# Side-chain swaps in a nanobody against serine hydroxymethyltransferase

The target is a serine hydroxymethyltransferase from an unclassified Bosea, and the sequence used here may be just one domain of it.

Target sequence: MPDKQAIEIPVVRVASVEVSGDPTHDSLITFSTEADTDVVLRLPPTVVAELEALLARASLEQAKRLPKQ

The site combines strand residues (Ala15 to Glu18, Leu28, Thr30, Val40 and Arg42) with loop residues (Val19 to Gly21, His25, Asp26, Ala35, Asp36 and Asp38). The binder is a 125-residue nanobody.

Starting sequence: EVQLLESGGGLVQPGGSLRLSCAASGRTSSIKRMGWFRQAPGKGREFVATIRWSGGTTYYGDSVKGRFTISRDNSKNTAYLQMNSLRAEDTAVYYCAATTEYPVYIDSADSYDYWGQGTQVTVSS

Structure prediction before any mutation:
């Protein structure tokens, strides 16, 4: 079987993060690109929690490599 | 300042269709989202649908998902609500709403700064 394809989309910024008042519903994260097309991710609540945790871990690992002041 | 004008409301039989329009004027280049809310007699305002002006992504209330479609026409600064398979419980005054900042809660009336005067939709035999 062929490997799962990856889509690499160069993004410029996070344009918005938008949620539902119902915590069981999806959230929307919009990224801008240099083209006329933006990218929207529709994230279930569990995926939002996973993303938050993974970003926090990555930030902590980066901080260990910065000079102390 | 943004002004909103709804049109297209009316009387329709169950199972019928209507299309609502909301024309925006004023500082329309500042609009980030437009949406529709509705209010039945004796009830609070209920979220119906919203569309992100840039990119056109949509979000729907659970009670209308699959039956209603929100869309927009950038050249006319107009949002539309196509309502299919109408039911008696869809009877309400429908309000167009807009915001000039990206809200945190896209389905909360408090997130929208500008409102139309409303258009009546009545679903009855």
């Amino acid at each position: 079987m062929p490997d799962k394809q990856a889509i690499e989309i160069p993004v410029v910024r996070v344009a918005s993060v938008e949620v539902s008042g119902d915590p069981t519903h999806d959230s929307l994260i919009t990224f801008s690109t240099e083209a006329d097309t933006d990218v929207v991710l529709r994230l279930p609540p569990t995926v939002v929690a996973e993303l938050e945790a993974l970003l926090a871990r990555a930030s902590l690992e980066q901080a260990k490599r910065l000079p102390k002041q | 300042e943004v002004q909103l004008l709804e049109s297209g409301g009316g009387l329709v039989q169950p199972g019928g269709s209507l299309r609502l329009s909301c024309a925006a004027s004023g500082r329309t280049s500042s609009i980030k989202r437009m949406g529709w809310f509705r209010q039945a007699p004796g009830k609070g305002r209920e979220f119906v649908a919203t569309i992100r002006w840039s990119g056109g992504t949509t979000y729907y209330g659970d009670s209308v998902k699959g039956r209603f479609t929100i869309s927009r026409d950038n050249s006319k600064n107009t949002a539309y609500l196509q309502m299919n398979s109408l039911r008696a419980e869809d009877t309400a005054v429908y309000y167009c709403a807009a915001t000039t900042e990206y809200p945190v809660y896209i389905d909360s009336a408090d997130s929208y700064d500008y409102w139309g005067q409303g258009t009546q939709v009545t679903v009855s035999s």

Numbering runs sequentially along each chain and follows no antibody scheme. All structures and binding changes come from computer prediction, not from laboratory measurement. Each variant is made from, and compared with, the best design so far, called the parent.

## Asparagine in place of Arg52, histidine in place of Ile106

This mutant, changed in CDR2 and CDR3, has diminished predicted binding. In the parent, Arg52 hydrogen-bonds to the target's Ser16 and rests against its Thr30, while Ile106 lies against the target's Glu18 and pairs backbones with its Val19. The variant has no reliable pose, so its contacts are unknown. Shortening one side chain or making the other polar could each be responsible.

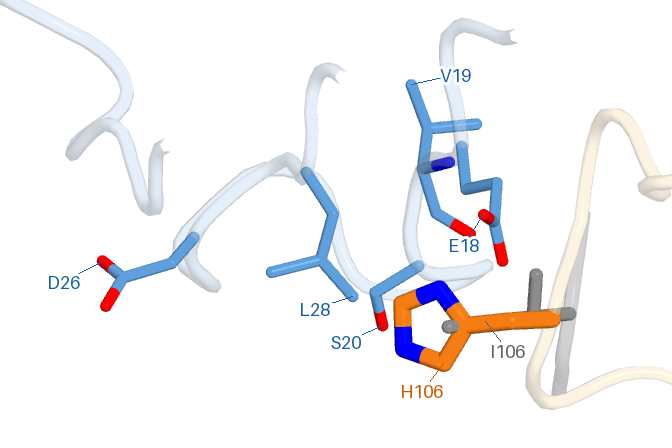
Histidine (orange) in place of Ile106 (gray), with the target's Glu18, Val19, Ser20, Asp26 and Leu28 in blue. Dashes in these pictures mark polar contacts in a single prediction; the text follows the consensus of the predictions, so the two can differ.

## Tyrosine in place of Ser54, aspartate in place of Pro103

These swaps are predicted to render the binder far less potent. Ser54 in CDR2 only grazes the target's Asp38, and Pro103 in CDR3 only brushes its Val17 and Glu18. The variant cannot be placed with confidence. Aspartate might repel the target's Glu18, or the loop might miss proline's rigidity, but the bulky tyrosine is also a suspect.

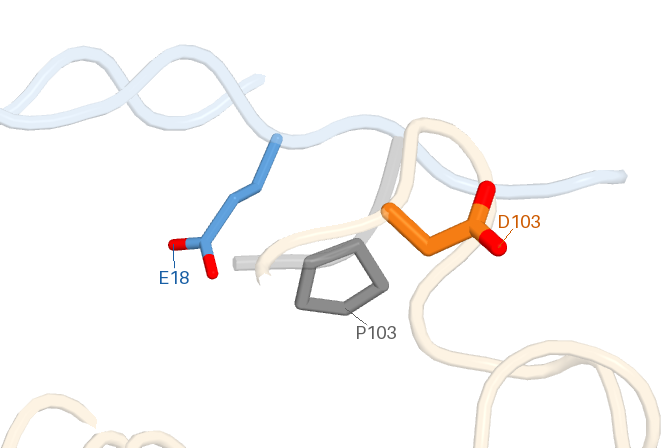
Aspartate in place of Pro103, laid onto the parent's pose beside the target's Glu18.

## Arginine in place of Ser54, isoleucine in place of Tyr105

This variant is predicted to bind more strongly. Where serine hardly reaches the target's Asp38, the long, positive arginine lies against it and forms a salt bridge. In CDR3, isoleucine keeps only a light touch on the target's Val19, Ser20 and Gly21, which tyrosine covers in the parent. The binder's Thr57 also shifts from the target's Val40 to its Leu28. The salt bridge is a plausible source of the gain, though neither swap is tested alone. Both enter the new parent.

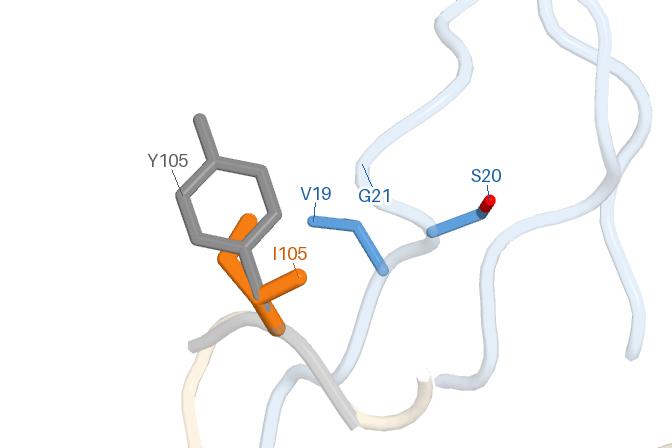
Isoleucine in place of Tyr105, with the target's Val19, Ser20 and Gly21.

## Serine in place of Thr57, tyrosine in place of Asp107

This CDR2 and CDR3 variant is modelled as a much worse binder. The parent's Thr57 leans on the target's Leu28, and its Asp107 sits against the target's Ser20, hydrogen-bonding to that residue and to the backbone of Gly21. No dependable pose emerges. Serine removes a methyl group and tyrosine replaces a compact hydrogen-bond acceptor with a large ring, so either could be costly.

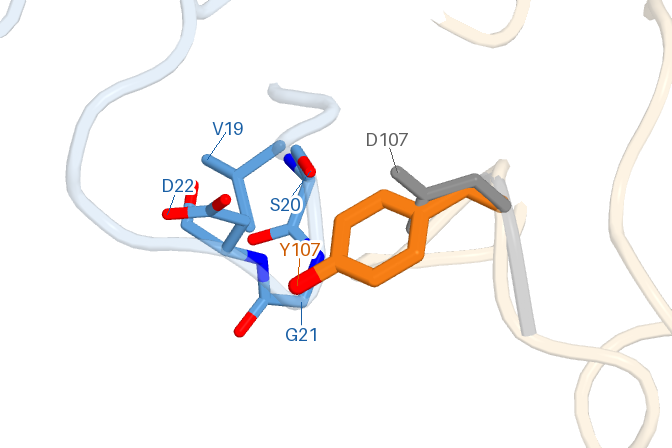
Tyrosine in place of Asp107, laid onto the parent's pose with the target's Val19 to Asp22.

## Valine in place of Thr57

This CDR2 swap is predicted to strengthen binding. Valine has threonine's branched shape with a methyl in place of the hydroxyl, and the contact moves from the target's Leu28 to its Val40. Nearby, the binder's Tyr59 leaves the target's Ser20 and settles against its Asp26. A small, fully nonpolar side chain seems to suit this hydrophobic patch, and Val57 is carried forward.

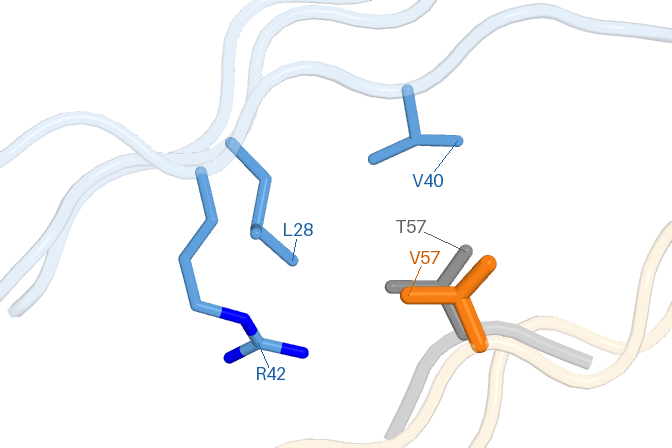
Valine in place of Thr57, with the target's Leu28, Val40 and Arg42.

## Valine in place of Pro103, glutamine in place of Ile106

With this CDR3 mutant, modelled binding is greatly diminished. Its pose is too uncertain to show what becomes of the parent's contacts with the target's Val17, Glu18 and Val19. Valine may loosen the loop, and glutamine brings a polar amide to a nonpolar position. Their effects cannot be separated.

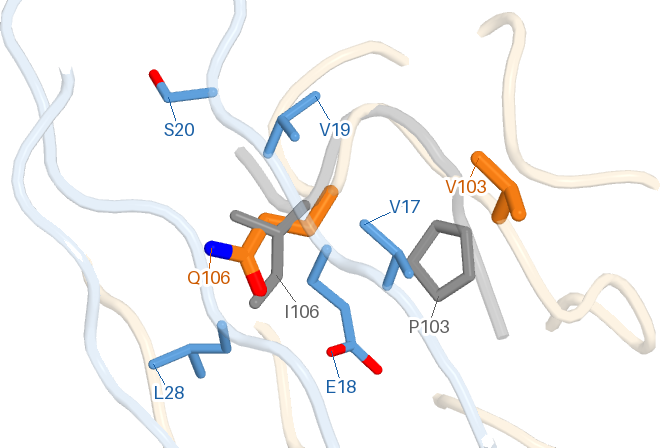
Glutamine in place of Ile106 and valine in place of Pro103, with the target's Val17 to Ser20 and Leu28.

## Tryptophan in place of Tyr59, methionine in place of Val104

The pair is expected to make the binder less potent. Tyr59 in CDR2 rests on the target's Asp26 and Leu28 and hydrogen-bonds to the Asp26 backbone. Tryptophan extends the packing to the target's Ser27 but loses that bond. Methionine keeps valine's backbone pairing with the target's Val19. Elsewhere, the binder's Arg52 lets go of the target's Ser16 and Thr30, while its Arg54 gains contact with Asp36. The added contacts apparently fail to repay the losses.

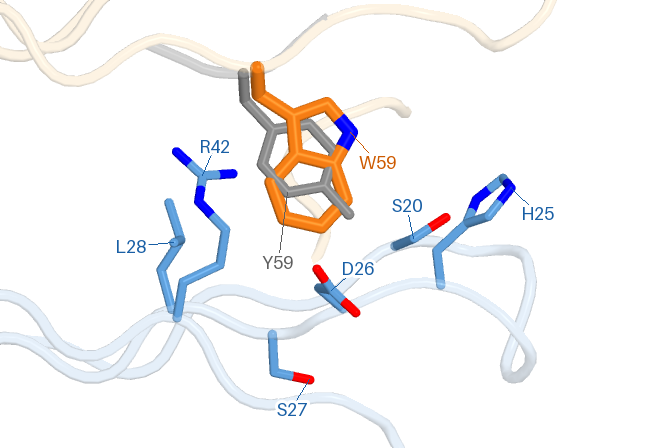
Tryptophan in place of Tyr59, with the target's Ser20, His25 to Leu28 and Arg42.

## Threonine in place of Val104

The threonine variant is predicted to bind about as strongly as the parent. Both residues hydrogen-bond to the target's Val19 backbone to backbone, which may explain why a side chain of similar shape makes little difference. The parent keeps valine.

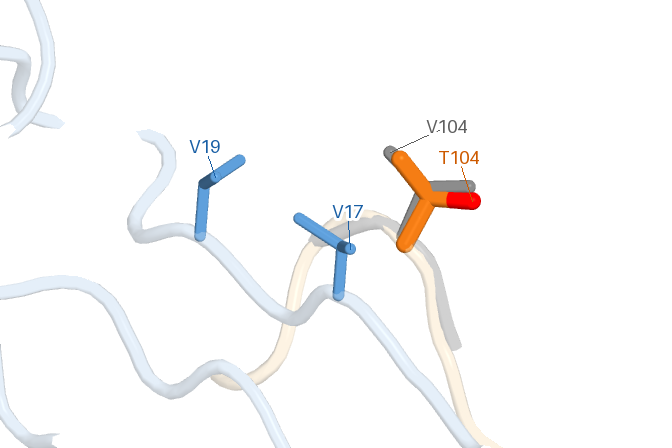
Threonine in place of Val104, with the target's Val17 and Val19.

## Threonine in place of Val104, leucine in place of Ile106

This CDR3 variant is expected to be a better binder. Both positions keep their backbone bonds to the target's Val19. Isoleucine packs only against the target's Glu18, whereas leucine, which branches farther from the backbone, also reaches Val19. Since threonine alone is neutral, leucine likely supplies the gain. Both swaps pass into the new parent.

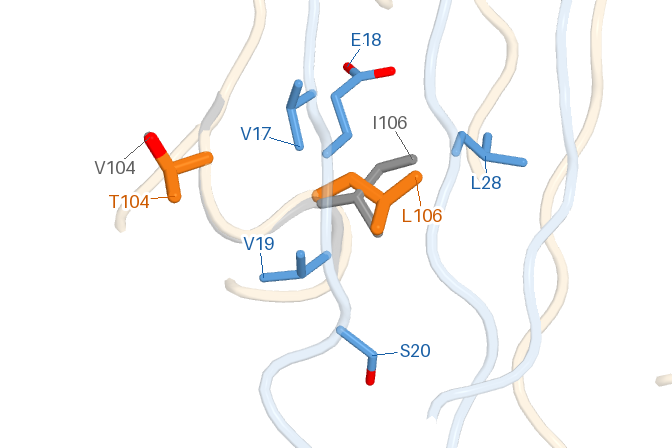
Leucine in place of Ile106 and threonine in place of Val104, with the target's Val17 to Ser20 and Leu28.

## Glutamine in place of Ile105, leucine in place of Asp107

These CDR3 swaps are computed to weaken binding sharply, and they leave no trustworthy pose. Ile105 only skims the target's Val19 to Gly21, while Asp107 hydrogen-bonds to its Ser20 and Gly21. Leucine's side chain cannot make such bonds, a plausible cause, although glutamine may contribute.

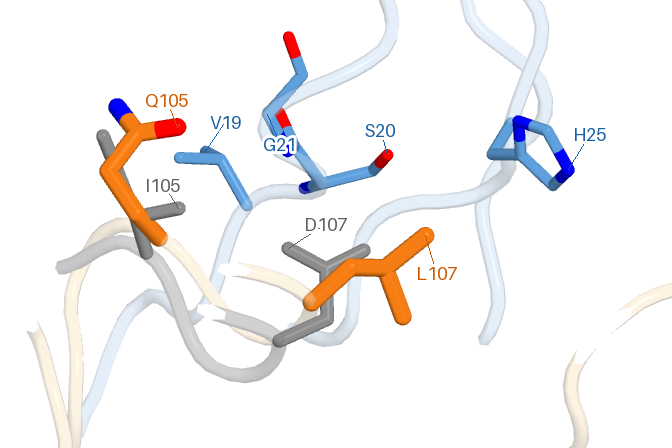
Leucine in place of Asp107 and glutamine in place of Ile105, with the target's Val19 to Gly21 and His25.

## Isoleucine in place of Pro103, lysine in place of Asp107

Predicted binding is much diminished in this mutant, whose position on the target is unresolved. Lysine is long, positive and a hydrogen-bond donor, a poor stand-in for aspartate at the target's Ser20 and Gly21. Isoleucine removes the proline ring near the target's Val17 and Glu18. Either change might explain the drop.

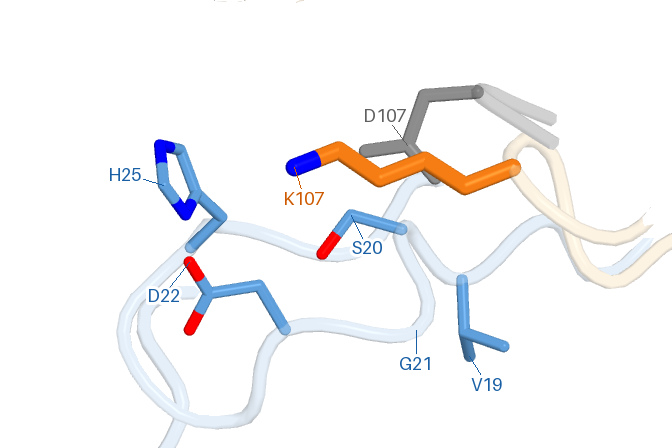
Lysine in place of Asp107, with the target's Val19 to Asp22 and His25.

## Leucine in place of Arg54, tryptophan in place of Tyr59

As modelled, these CDR2 swaps render the binder less potent. Leucine gives up the salt bridge to the target's Asp38 and finds no lasting contact. Tryptophan lies against the target's Asp26, Leu28 and Arg42, again without tyrosine's hydrogen bond. The binder's Arg52 leaves the target's Thr30, while framework residue Asp62 gains packing against its His25. Losing the polar links probably outweighs the new packing.

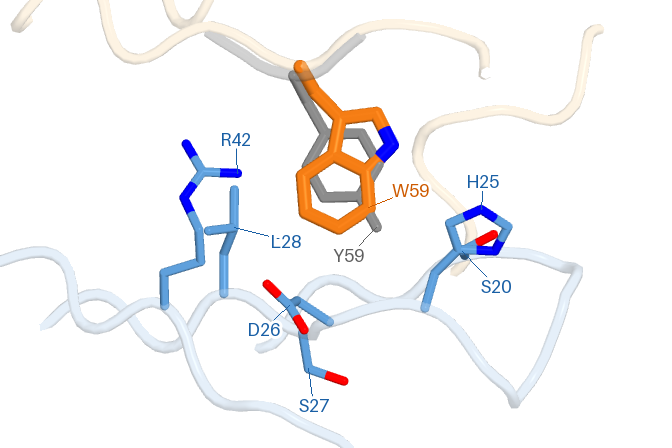
Tryptophan in place of Tyr59, with the target's Ser20, His25 to Leu28 and Arg42.

## Glutamate in place of Arg54, arginine in place of Tyr59

This variant is expected to bind far less strongly. Glutamate turns the salt bridge with the target's Asp38 into a meeting of negative charges. Arginine keeps the bond to the target's Asp26 backbone, but loses the ring's packing and approaches the target's positive Arg42. The binder's Asp62 also nears the target's Asp22. Repulsion at these spots is a likely explanation.

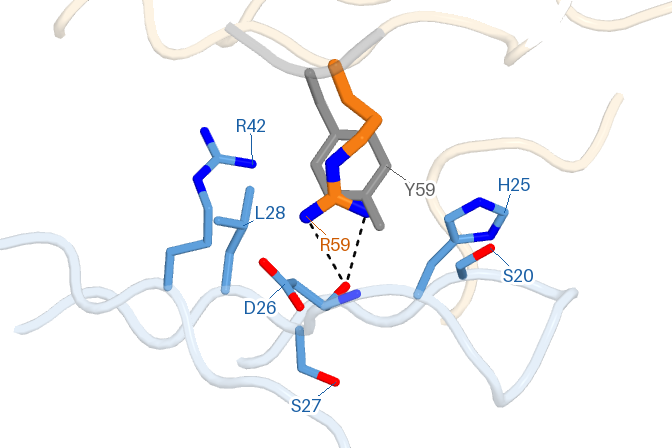
Arginine in place of Tyr59, with the target's Ser20, His25 to Leu28 and Arg42.

## Phenylalanine in place of Pro103

This single CDR3 swap is predicted to yield a much worse binder, with no credible pose. Proline makes only glancing contact with the target's Val17 and Glu18, so lost packing explains little. More likely, its ring shapes the loop so that the binder's residues 104 and 106 can pair with the target's Val19.

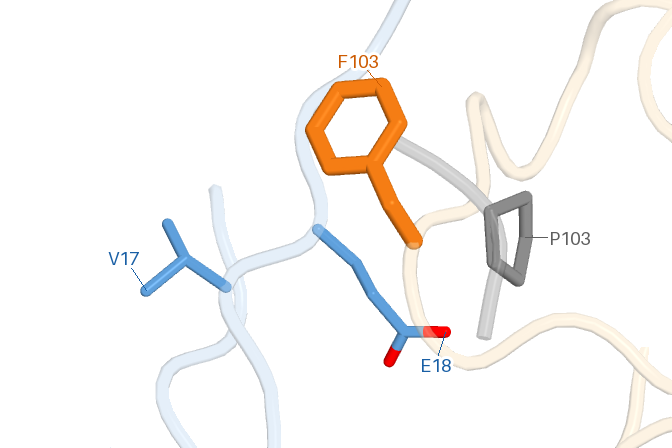
Phenylalanine in place of Pro103, laid onto the parent's pose with the target's Val17 and Glu18.

## Serine in place of Arg54, isoleucine in place of Leu106

Restoring these two starting residues is predicted to weaken binding. Serine has no stable partner, so the salt bridge to the target's Asp38 disappears. Isoleucine retains the backbone pairing and the contact with the target's Glu18, but loses leucine's packing on Val19. This fits the earlier gains without showing which loss matters more.

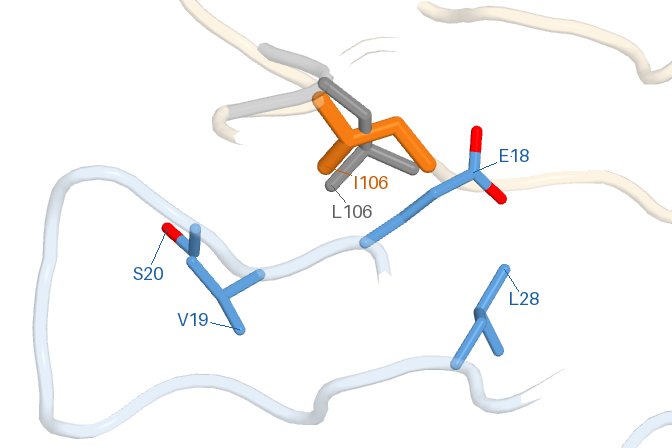
Isoleucine in place of Leu106, with the target's Glu18, Val19, Ser20 and Leu28.

## Aspartate in place of Tyr59, phenylalanine in place of Tyr102

The mutant's computed binding is diminished. Aspartate forms a salt bridge with the target's Arg42 but abandons tyrosine's contacts with Asp26 and Leu28. Phenylalanine, in CDR3, stays on the target's Ser16 and adds its Glu18. The binder's Arg54 gains a salt bridge to the target's Asp36, while its Arg52 leaves Thr30 and its Asp62 approaches the like-charged Asp22. New salt bridges do not guarantee a better design, perhaps because exposed charge pairs must compete with water.

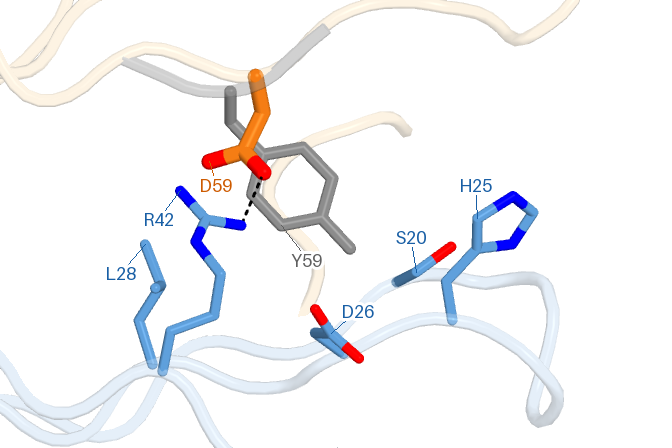
Aspartate in place of Tyr59, with the target's Ser20, His25, Asp26, Leu28 and Arg42.

## Tyrosine in place of Leu106

This swap is expected to leave the binder less potent. Tyrosine keeps leucine's contacts, reaches the target's Ser20 and Leu28, and hydrogen-bonds to its Asp26 backbone. However, the binder's Tyr59 loses its packing on Asp26 and Leu28, and its Arg52 comes off the target's Thr30. The larger ring seems to gain its contacts by displacing a neighbor.

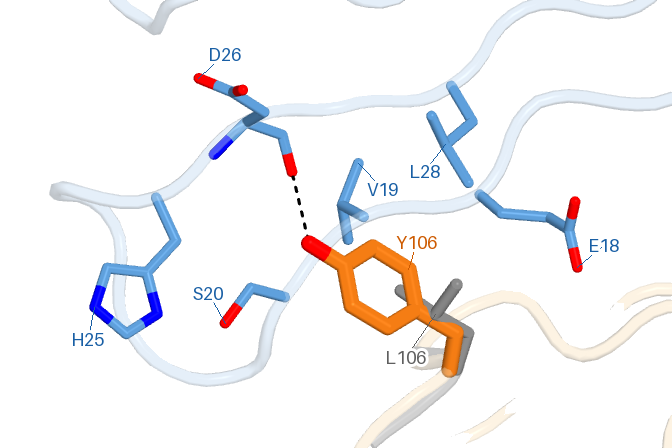
Tyrosine in place of Leu106, with the target's Glu18 to Ser20, His25, Asp26 and Leu28.

## Lysine in place of Pro103, phenylalanine in place of Leu106

This variant is predicted to bind much less strongly. Lysine only brushes the target's Glu18, forming no salt bridge. Phenylalanine spreads onto the target's Ser20 and Leu28, and the binder's Tyr59 loses Leu28. The binder's Arg54 gains a salt bridge to the target's Asp36, and its Ile105 settles onto Ser20 and Gly21. These contacts hardly explain so large a drop, but every variant lacking Pro103 suffers one.

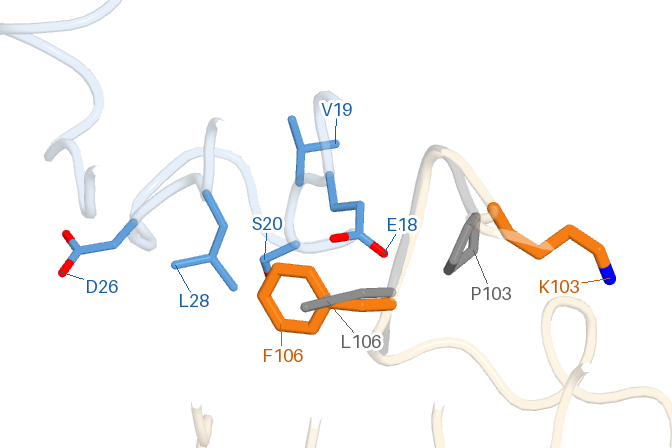
Phenylalanine in place of Leu106 and lysine in place of Pro103, with the target's Glu18 to Ser20, Asp26 and Leu28.

## Tryptophan in place of Val57

This CDR2 variant is modelled as a worse binder. Tryptophan rests on the target's Val40 just as valine does, so the contacts do not account for the result. The large ring may simply fit less comfortably.

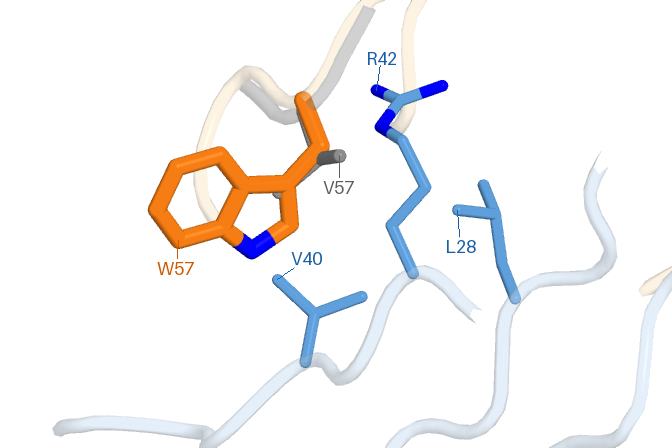
Tryptophan in place of Val57, with the target's Leu28, Val40 and Arg42.

## The best design and what the target wants

The best design carries Arg54, Val57, Thr104, Ile105 and Leu106. It is predicted to bind far better than the starting nanobody, with moderate confidence in the modelled interface.

Final sequence: EVQLLESGGGLVQPGGSLRLSCAASGRTSSIKRMGWFRQAPGKGREFVATIRWRGGVTYYGDSVKGRFTISRDNSKNTAYLQMNSLRAEDTAVYYCAATTEYPTILDSADSYDYWGQGTQVTVSS

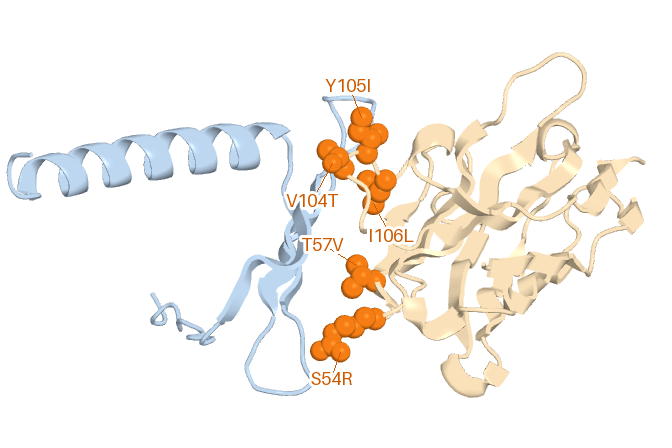
The whole final complex, with the target in pale blue, the binder in pale orange and the side chains that differ from the start as orange spheres.

In CDR3, the predictions favor backbone pairing with the target's Val19 through binder positions 104 and 106. Position 104 accepts valine or threonine, while 106 does best with leucine. Pro103 is worth keeping despite its scant contact. So is Asp107, which bonds to the target's Ser20 and Gly21, although it is only ever replaced alongside another swap.

In CDR2, they favor arginine at 54, where it joins Arg52 in salt bridges to the target's Asp38, and a small nonpolar residue at 57 against the target's Val40. Tyrosine at 59 combines packing on the target's Asp26 and Leu28 with a hydrogen bond to the Asp26 backbone, though its replacements also all come paired with other swaps. Left untested are the binder's Arg33 salt bridge to the target's Glu18, its Thr58 backbone bond to Arg42 and its Asp62 bond to His25.

The predictions argue against replacing Pro103, putting large rings at binder positions 57 or 106, and placing like charges beside the target's Asp38 or Arg42. Extra contacts appear to help only when the existing interface can accommodate them.